Engineer: The target is a DUF1854 domain-containing protein from the TACK group: MNDELKAIDPKTVKVLKAGLDTVDISVNGKLYSNVIPRKPFPLSHPEVVLLCTEDGREIGVIEDCRKLDAKSRGELEKVLDVIYYIPRIKRINKIDHKEQKYVWKVEIEEGKDIEIVTWSRCVRIMPDGRIFIKDVNGHYYEVRSLSSLDLKSKILLGTMI

The starting nanobody, numbered sequentially along its chain, is: QVQLQESGGGLVQAGGSLRLSCAASGSFSSSMRVGWYRQAPGKQRELVAVIMLVIDKEADSVKGRFTISRDNAKNTVYLQMDSLRPEDTAVYYCNAGNSGTPYDRYWGQGTQVTVSS

Computed backbone of the complex, before any changes:
Amino acid sequence: MNDELKAIDPKTVKVLKAGLDTVDISVNGKLYSNVIPRKPFPLSHPEVVLLCTEDGREIGVIEDCRKLDAKSRGELEKVLDVIYYIPRIKRINKIDHKEQKYVWKVEIEEGKDIEIVTWSRCVRIMPDGRIFIKDVNGHYYEVRSLSSLDLKSKILLGTMI
Amino acid sequence: QVQLQESGGGLVQAGGSLRLSCAASGSFSSSMRVGWYRQAPGKQRELVAVIMLVIDKEADSVKGRFTISRDNAKNTVYLQMDSLRPEDTAVYYCNAGNSGTPYDRYWGQGTQVTVSS
Repeated sequence: MNDELKAIDPKTVKVLKAGLDTVDISVNGKLYSNVIPRKPFPLSHPEVVLLCTEDGREIGVIEDCRKLDAKSRGELEKVLDVIYYIPRIKRINKIDHKEQKYVWKVEIEEGKDIEIVTWSRCVRIMPDGRIFIKDVNGHYYEVRSLSSLDLKSKILLGTMI
Repeated sequence: QVQLQESGGGLVQAGGSLRLSCAASGSFSSSMRVGWYRQAPGKQRELVAVIMLVIDKEADSVKGRFTISRDNAKNTVYLQMDSLRPEDTAVYYCNAGNSGTPYDRYWGQGTQVTVSS
């Protein structure tokens, strides 16, 4: 039975070591090893981070990880990017309507061209300007913001809104 | 609706190599995040390698020794394990999930790797 979820003061947080999907972390002077960070709201509130011990007990919630010191924030975000990986679209090259679906040819930030197959209603714009595209298999792809796209990509994306 | 089956485990001498396979059936897709975890007796399960689309990463403890790869035509993910050490002894599990989801959704049954000194 869960007792209570505590808000963590980000000023008391130091990331001491990062693994592939875990951190060793100090919270209010207390040391925790192999902590699994989680995002309870990875799409709507990606700044909210829940810290769990390796046995599954909740340490507490960082309500805004952007308030962490730069080193700790950077290490925590690297780990969270492994856990909650989402491909990020850098450029949209083409969108074709084939049969009953839309085929997108896009470049992701890692420099790879990929193909995304979507339904017609597949784009969600978040209040903070992030844009998500959902493919026919339920996978999400992110555009960081409209300003991150060149003009051609903006026009193509606009045809799907 | 995705089933994962690991194979390729066994007994090997320190310094040896093994190649683990994770064969997927059902609605497996190259967009899925696939990870290899291991669990030694009395220890927590740990992620040792992950592949996301064509982007792969290995944990520091195995970097340079383990390599994750994917064959999309066969719906199979591999873990090539070289320069094996006794501390690599564990049950190895593959795990798959959709990109952007909050948690992993499919687990295999595991394959034992035992590295003798």

Analyst: All structures and binding outcomes here are computed, not measured.

Engineer: The first step changes the nanobody by E58→Y in CDR2 and Y103→F in CDR3. What happens?

Analyst: The calculation favors the pair, making this the best design so far. Y103 has no stable contact, but F103, without the hydroxyl, rests against the target's hydrophobic I83. Position 58 only grazes target L20 either way. The new contact may help, though neither mutation is tested alone.

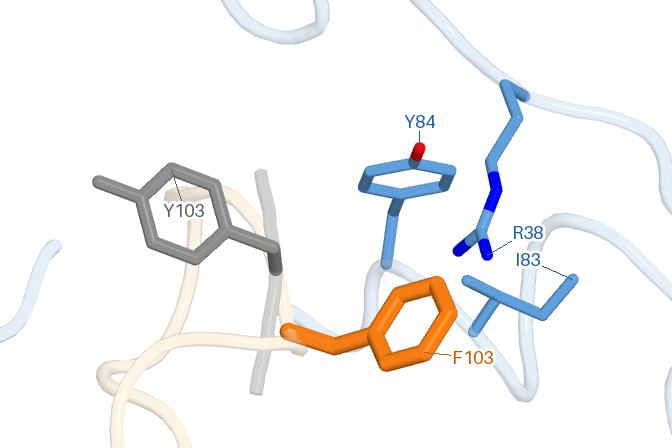
Y103→F near target I83 and Y84, with the old side chain gray, the new one orange and target residues blue. Only one of the repeated predictions is pictured each time, with dashes for its possible hydrogen bonds; the text follows the consensus of the predictions, so the two can differ.

Engineer: Building on that, what about M52→W and K57→Y in CDR2?

Analyst: That design is predicted to bind far more weakly, so both are dropped. W52 adds target V82 to methionine's contact with Y85, and Y57 stays against target L20. But the nanobody shifts, gaining polar contacts while losing packing with target H139, E54 and D21. Two bulky rings may not fit the original pose.

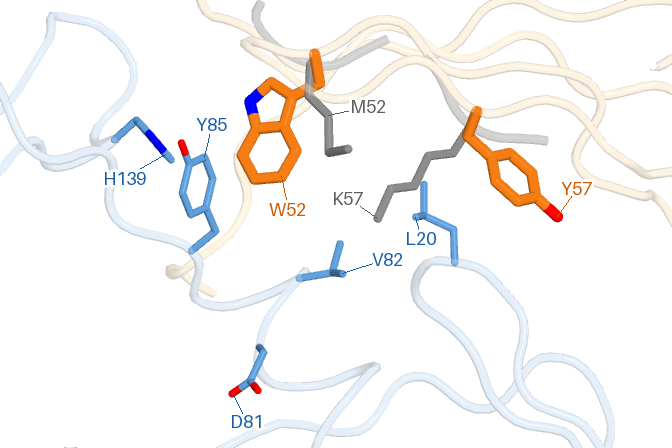
M52→W and K57→Y around target L20, V82 and Y85.

Engineer: And A59→R in CDR2 with S99→A in CDR3?

Analyst: Predicted binding is about the same, and neither is kept. Position 59 still only brushes target L20. A99 loses serine's hydrogen bonds to the target's Y140 backbone but remains against P87 and H139, so those bonds look dispensable.

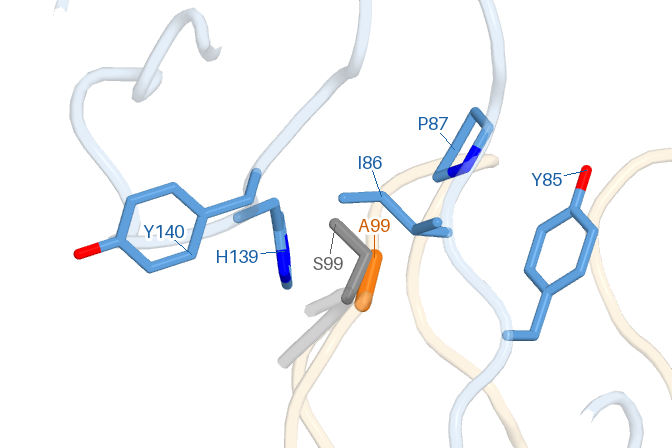
S99→A beside target P87, H139 and Y140.

Engineer: How do S29→H and R33→V in CDR1 fare?

Analyst: The calculation has no real preference, so the best design so far stands. H29 trades serine's hydrogen bond to target H139 for packing against N137 and H139. V33 meets target Y85, which arginine only skims. Lost hydrogen bonds to target Y140 and Y141 may offset these gains.

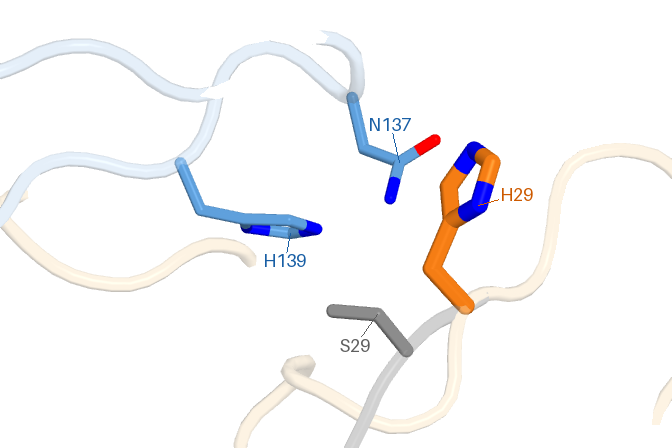
S29→H next to target N137 and H139.

Engineer: What do Y58→T and F103→I do?

Analyst: Expected binding hardly changes, and Y58 and F103 stay. T58 is as peripheral as tyrosine. I103 loses the contact with target I83, while the nanobody's A59 settles against target L20. Neither ring from the first step appears essential.

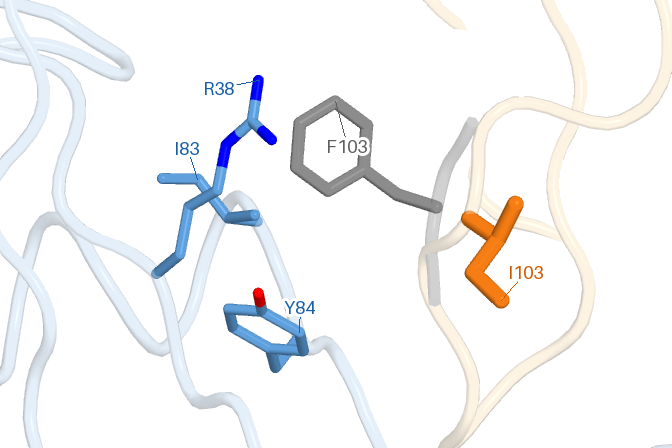
F103→I near target I83 and Y84.

Engineer: Next come S31→N in CDR1 and G100→F in CDR3.

Analyst: This is expected to be a stronger binder and becomes the best design so far. Glycine offers only a backbone hydrogen bond to target Y85, whereas F100 nestles among target P42, L43, I86, F132 and Y140. N31 keeps serine's bond to target Y141 and adds one to D135. Burying a ring in that hydrophobic pocket is a plausible cause, but the two mutations' contributions cannot be separated.

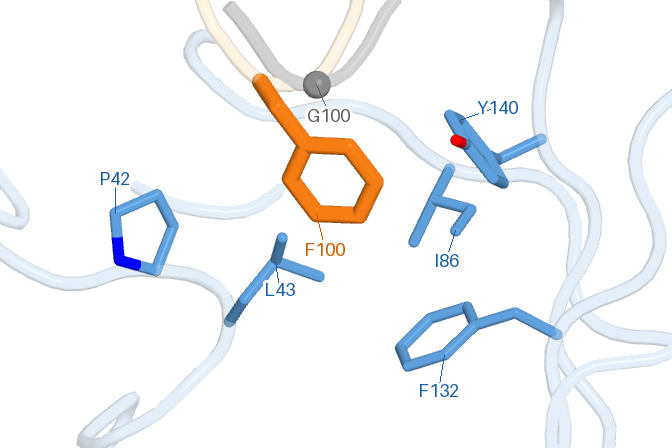
G100→F among target P42, L43, I86, F132 and Y140, with the old binder overlaid on the new pose.

Engineer: What about P102→Q alone, in CDR3?

Analyst: It is predicted to bind about as tightly and is not kept. Glutamine loosens proline's contact with target I83 and Y84. Meanwhile the nanobody's R105 gains a hydrogen bond to the I83 backbone, perhaps compensating.

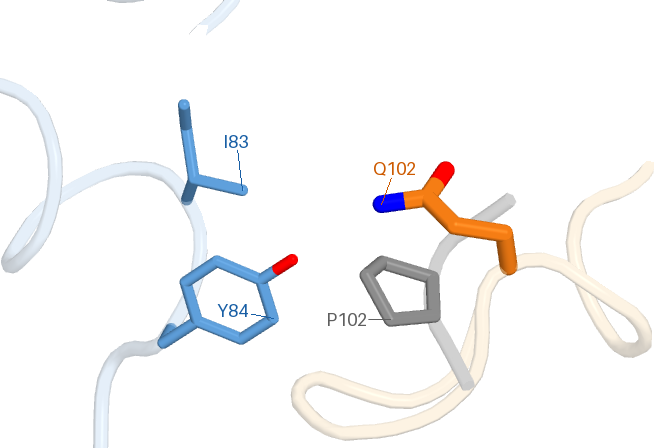
P102→Q beside target I83 and Y84.

Engineer: And K57→M in CDR2?

Analyst: The calculation disfavors it, so lysine stays. Methionine lies against target L20 and V82, which lysine hardly reaches, but contacts elsewhere with target I108 and Y84 disappear. The local contacts don't explain the result.

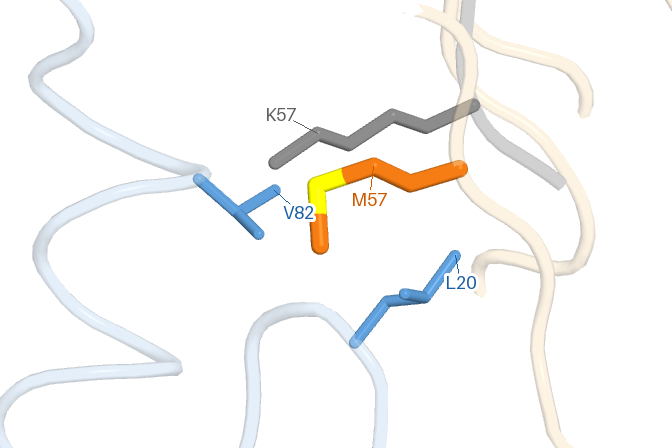
K57→M near target L20 and V82.

Engineer: How does R33→I with Y58→H turn out?

Analyst: A weaker binder is expected, and both are discarded. I33 touches target Y85 and H139 but cannot make the hydrogen bond arginine now donates to the V82 backbone. H58 stays at the fringe of target L20. The lost bond may matter, although valine at 33 was tolerated in an earlier pairing.

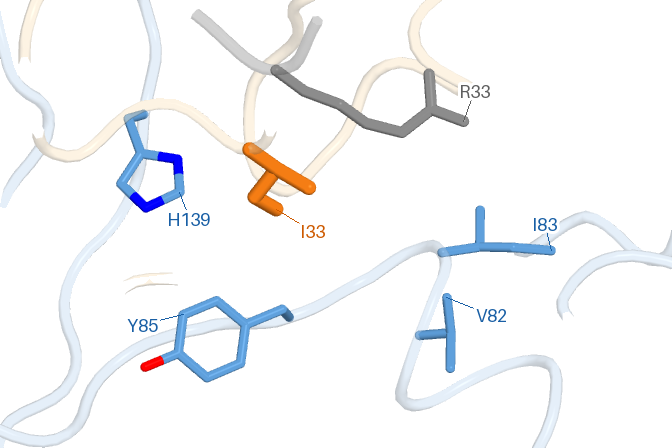
R33→I among target V82, Y85 and H139.

Engineer: What happens with S29→Y in CDR1?

Analyst: Binding is predicted to tighten, giving a new best design so far. Serine's hydrogen bond to target H139 gives way to a ring lying against N137. That broader surface may be the benefit, despite lost contacts elsewhere with target I83, I108 and F132.

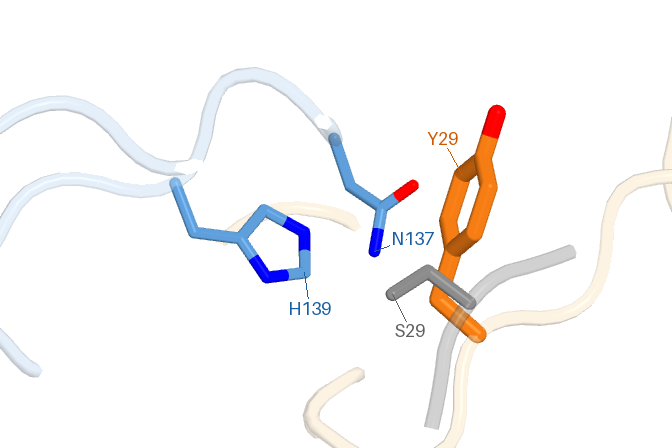
S29→Y beside target N137 and H139.

Engineer: From there, R33→P and F100→Y?

Analyst: The pair is disfavored by the calculation and set aside. P33 meets target Y85 and H139 but gives up the bond to the V82 backbone. Y100 remains in the pocket without touching target I86. The pose moves, and the nanobody's N31 loses its bonds to target D135 and H139. Proline's rigidity or a hydroxyl in hydrophobic surroundings could be responsible.

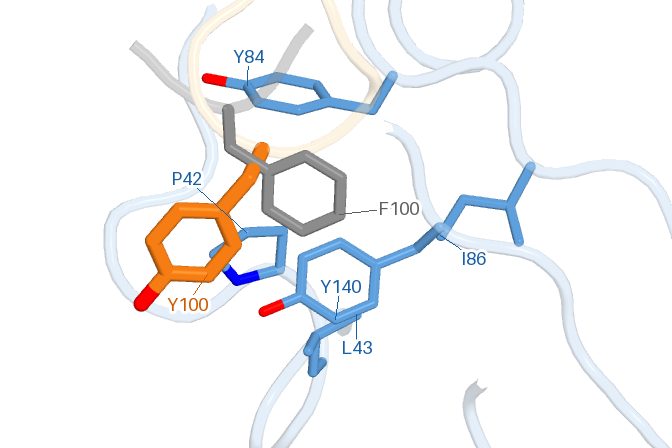
F100→Y among target P42, L43, I86 and Y140.

Engineer: What about R105→E in CDR3?

Analyst: Weaker binding is predicted, so arginine stays. R105 donates a hydrogen bond to the target's I83 backbone, which glutamate cannot do, and the bond from the nanobody's R33 to target V82 also vanishes. This stretch of backbone seems to want donors.

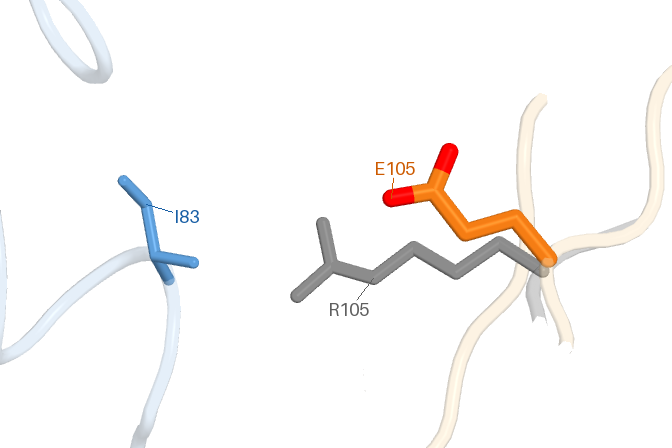
R105→E near target I83.

Engineer: And V50→T in CDR2 with F100→W?

Analyst: The calculation rates it about level, and neither is adopted. T50, like valine, makes only glancing contact with target V82. W100 touches the same target residues as phenylalanine: P42, L43, I86 and Y140. The pocket apparently accepts a larger ring with no evident gain.

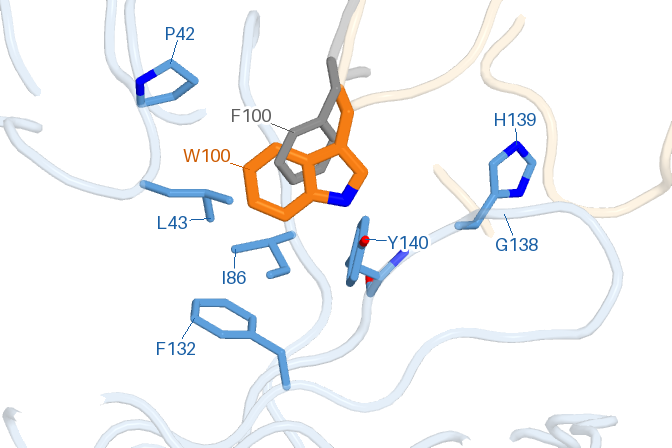
F100→W among target P42, L43, I86 and Y140.

Engineer: What comes of Y29→S with M52→G?

Analyst: This is expected to be a much weaker binder, and both are rejected. S29 loses target N137, and glycine leaves nothing to fill methionine's place against target V82 and Y85. The nanobody's L53 also leaves target P87. Undoing the tyrosine probably costs something, and the gap at 52 likely adds to it.

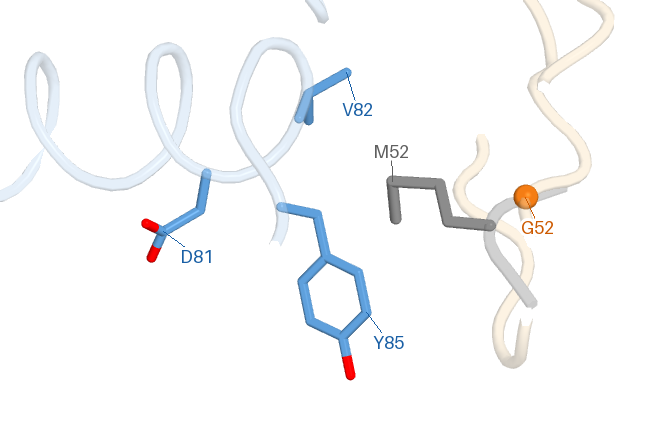
M52→G beside target V82 and Y85.

Engineer: How about N31→W and M52→L?

Analyst: Predicted binding is essentially unchanged, so the best design so far remains. Leucine preserves the hydrophobic contact with target V82 and Y85. W31 loses asparagine's hydrogen bonds to target D135, H139 and Y141, but new contacts from the nanobody's S30 and M32 may make up for them.

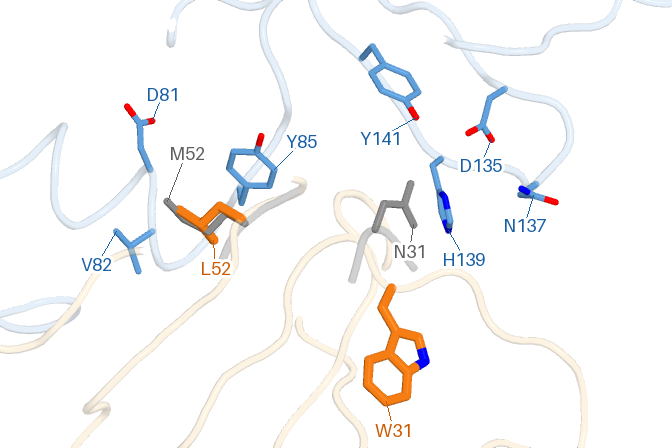
M52→L near target V82 and Y85, and N31→W near target D135, H139 and Y141.

Engineer: And Y58→W with P102→Y?

Analyst: The calculation disfavors them, and they are not carried forward. W58 still only skims target L20. Y102 exchanges proline's contact with target Y84 for one with I83 and a hydrogen bond to D21. The contacts offer no clear reason for the decline.

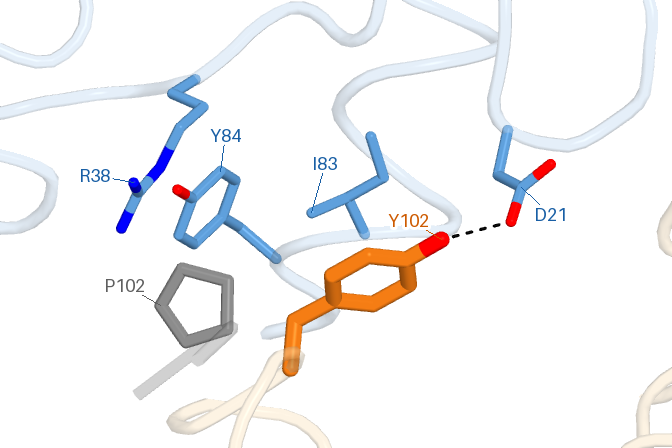
P102→Y near target D21, I83 and Y84.

Engineer: What about Y29→R in CDR1 with N98→L in CDR3?

Analyst: That design is predicted to bind more weakly, so neither is retained. R29 stays against target N137 and adds a hydrogen bond, while L98 largely loses asparagine's contact with target H139. The extra bond evidently does not rescue the pair, and either mutation could be the cause.

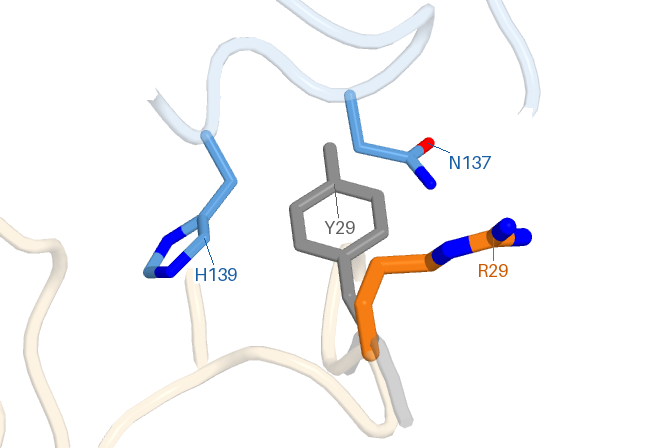
Y29→R beside target N137 and H139.

Engineer: Which design is best overall?

Analyst: The one carrying S29→Y, S31→N, E58→Y, G100→F and Y103→F. It is predicted to bind far more tightly than the start, and its interface is modelled with confidence.

Its sequence is: QVQLQESGGGLVQAGGSLRLSCAASGSFYSNMRVGWYRQAPGKQRELVAVIMLVIDKYADSVKGRFTISRDNAKNTVYLQMDSLRPEDTAVYYCNAGNSFTPFDRYWGQGTQVTVSS

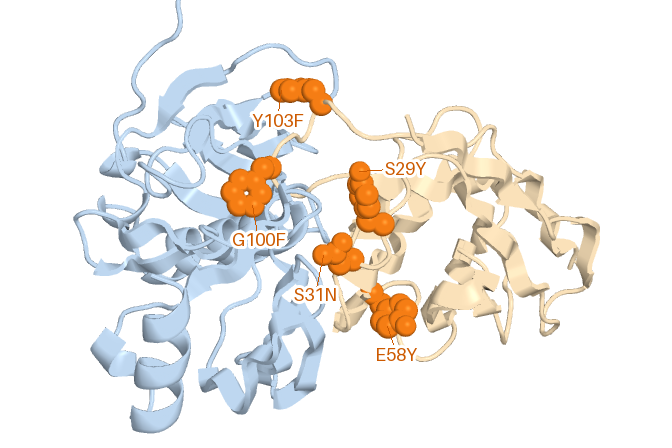
The final complex, with the target pale blue, the nanobody pale orange and side chains that differ from the start as orange spheres.

Engineer: What does this target want from a binder?

Analyst: The predictions favor phenylalanine or tryptophan at nanobody position 100, filling the target's pocket of P42, L43, I86 and Y140. They favor a medium-sized hydrophobic side chain at 52, methionine or leucine, against target V82 and Y85, and tyrosine at 29 against target N137. Arginine at 105, and less certainly at 33, supplies hydrogen bonds to the target's I83 and V82 backbone. Asparagine at 31 suits the target's polar D135, H139 and Y141, though it appears replaceable.

Avoid glutamate at 105 and methionine at 57. The largest predicted losses come with glycine or tryptophan at 52, each alongside another mutation, and proline at 33 with tyrosine at 100 is also disfavored. Extra contacts alone do not guarantee tighter predicted binding.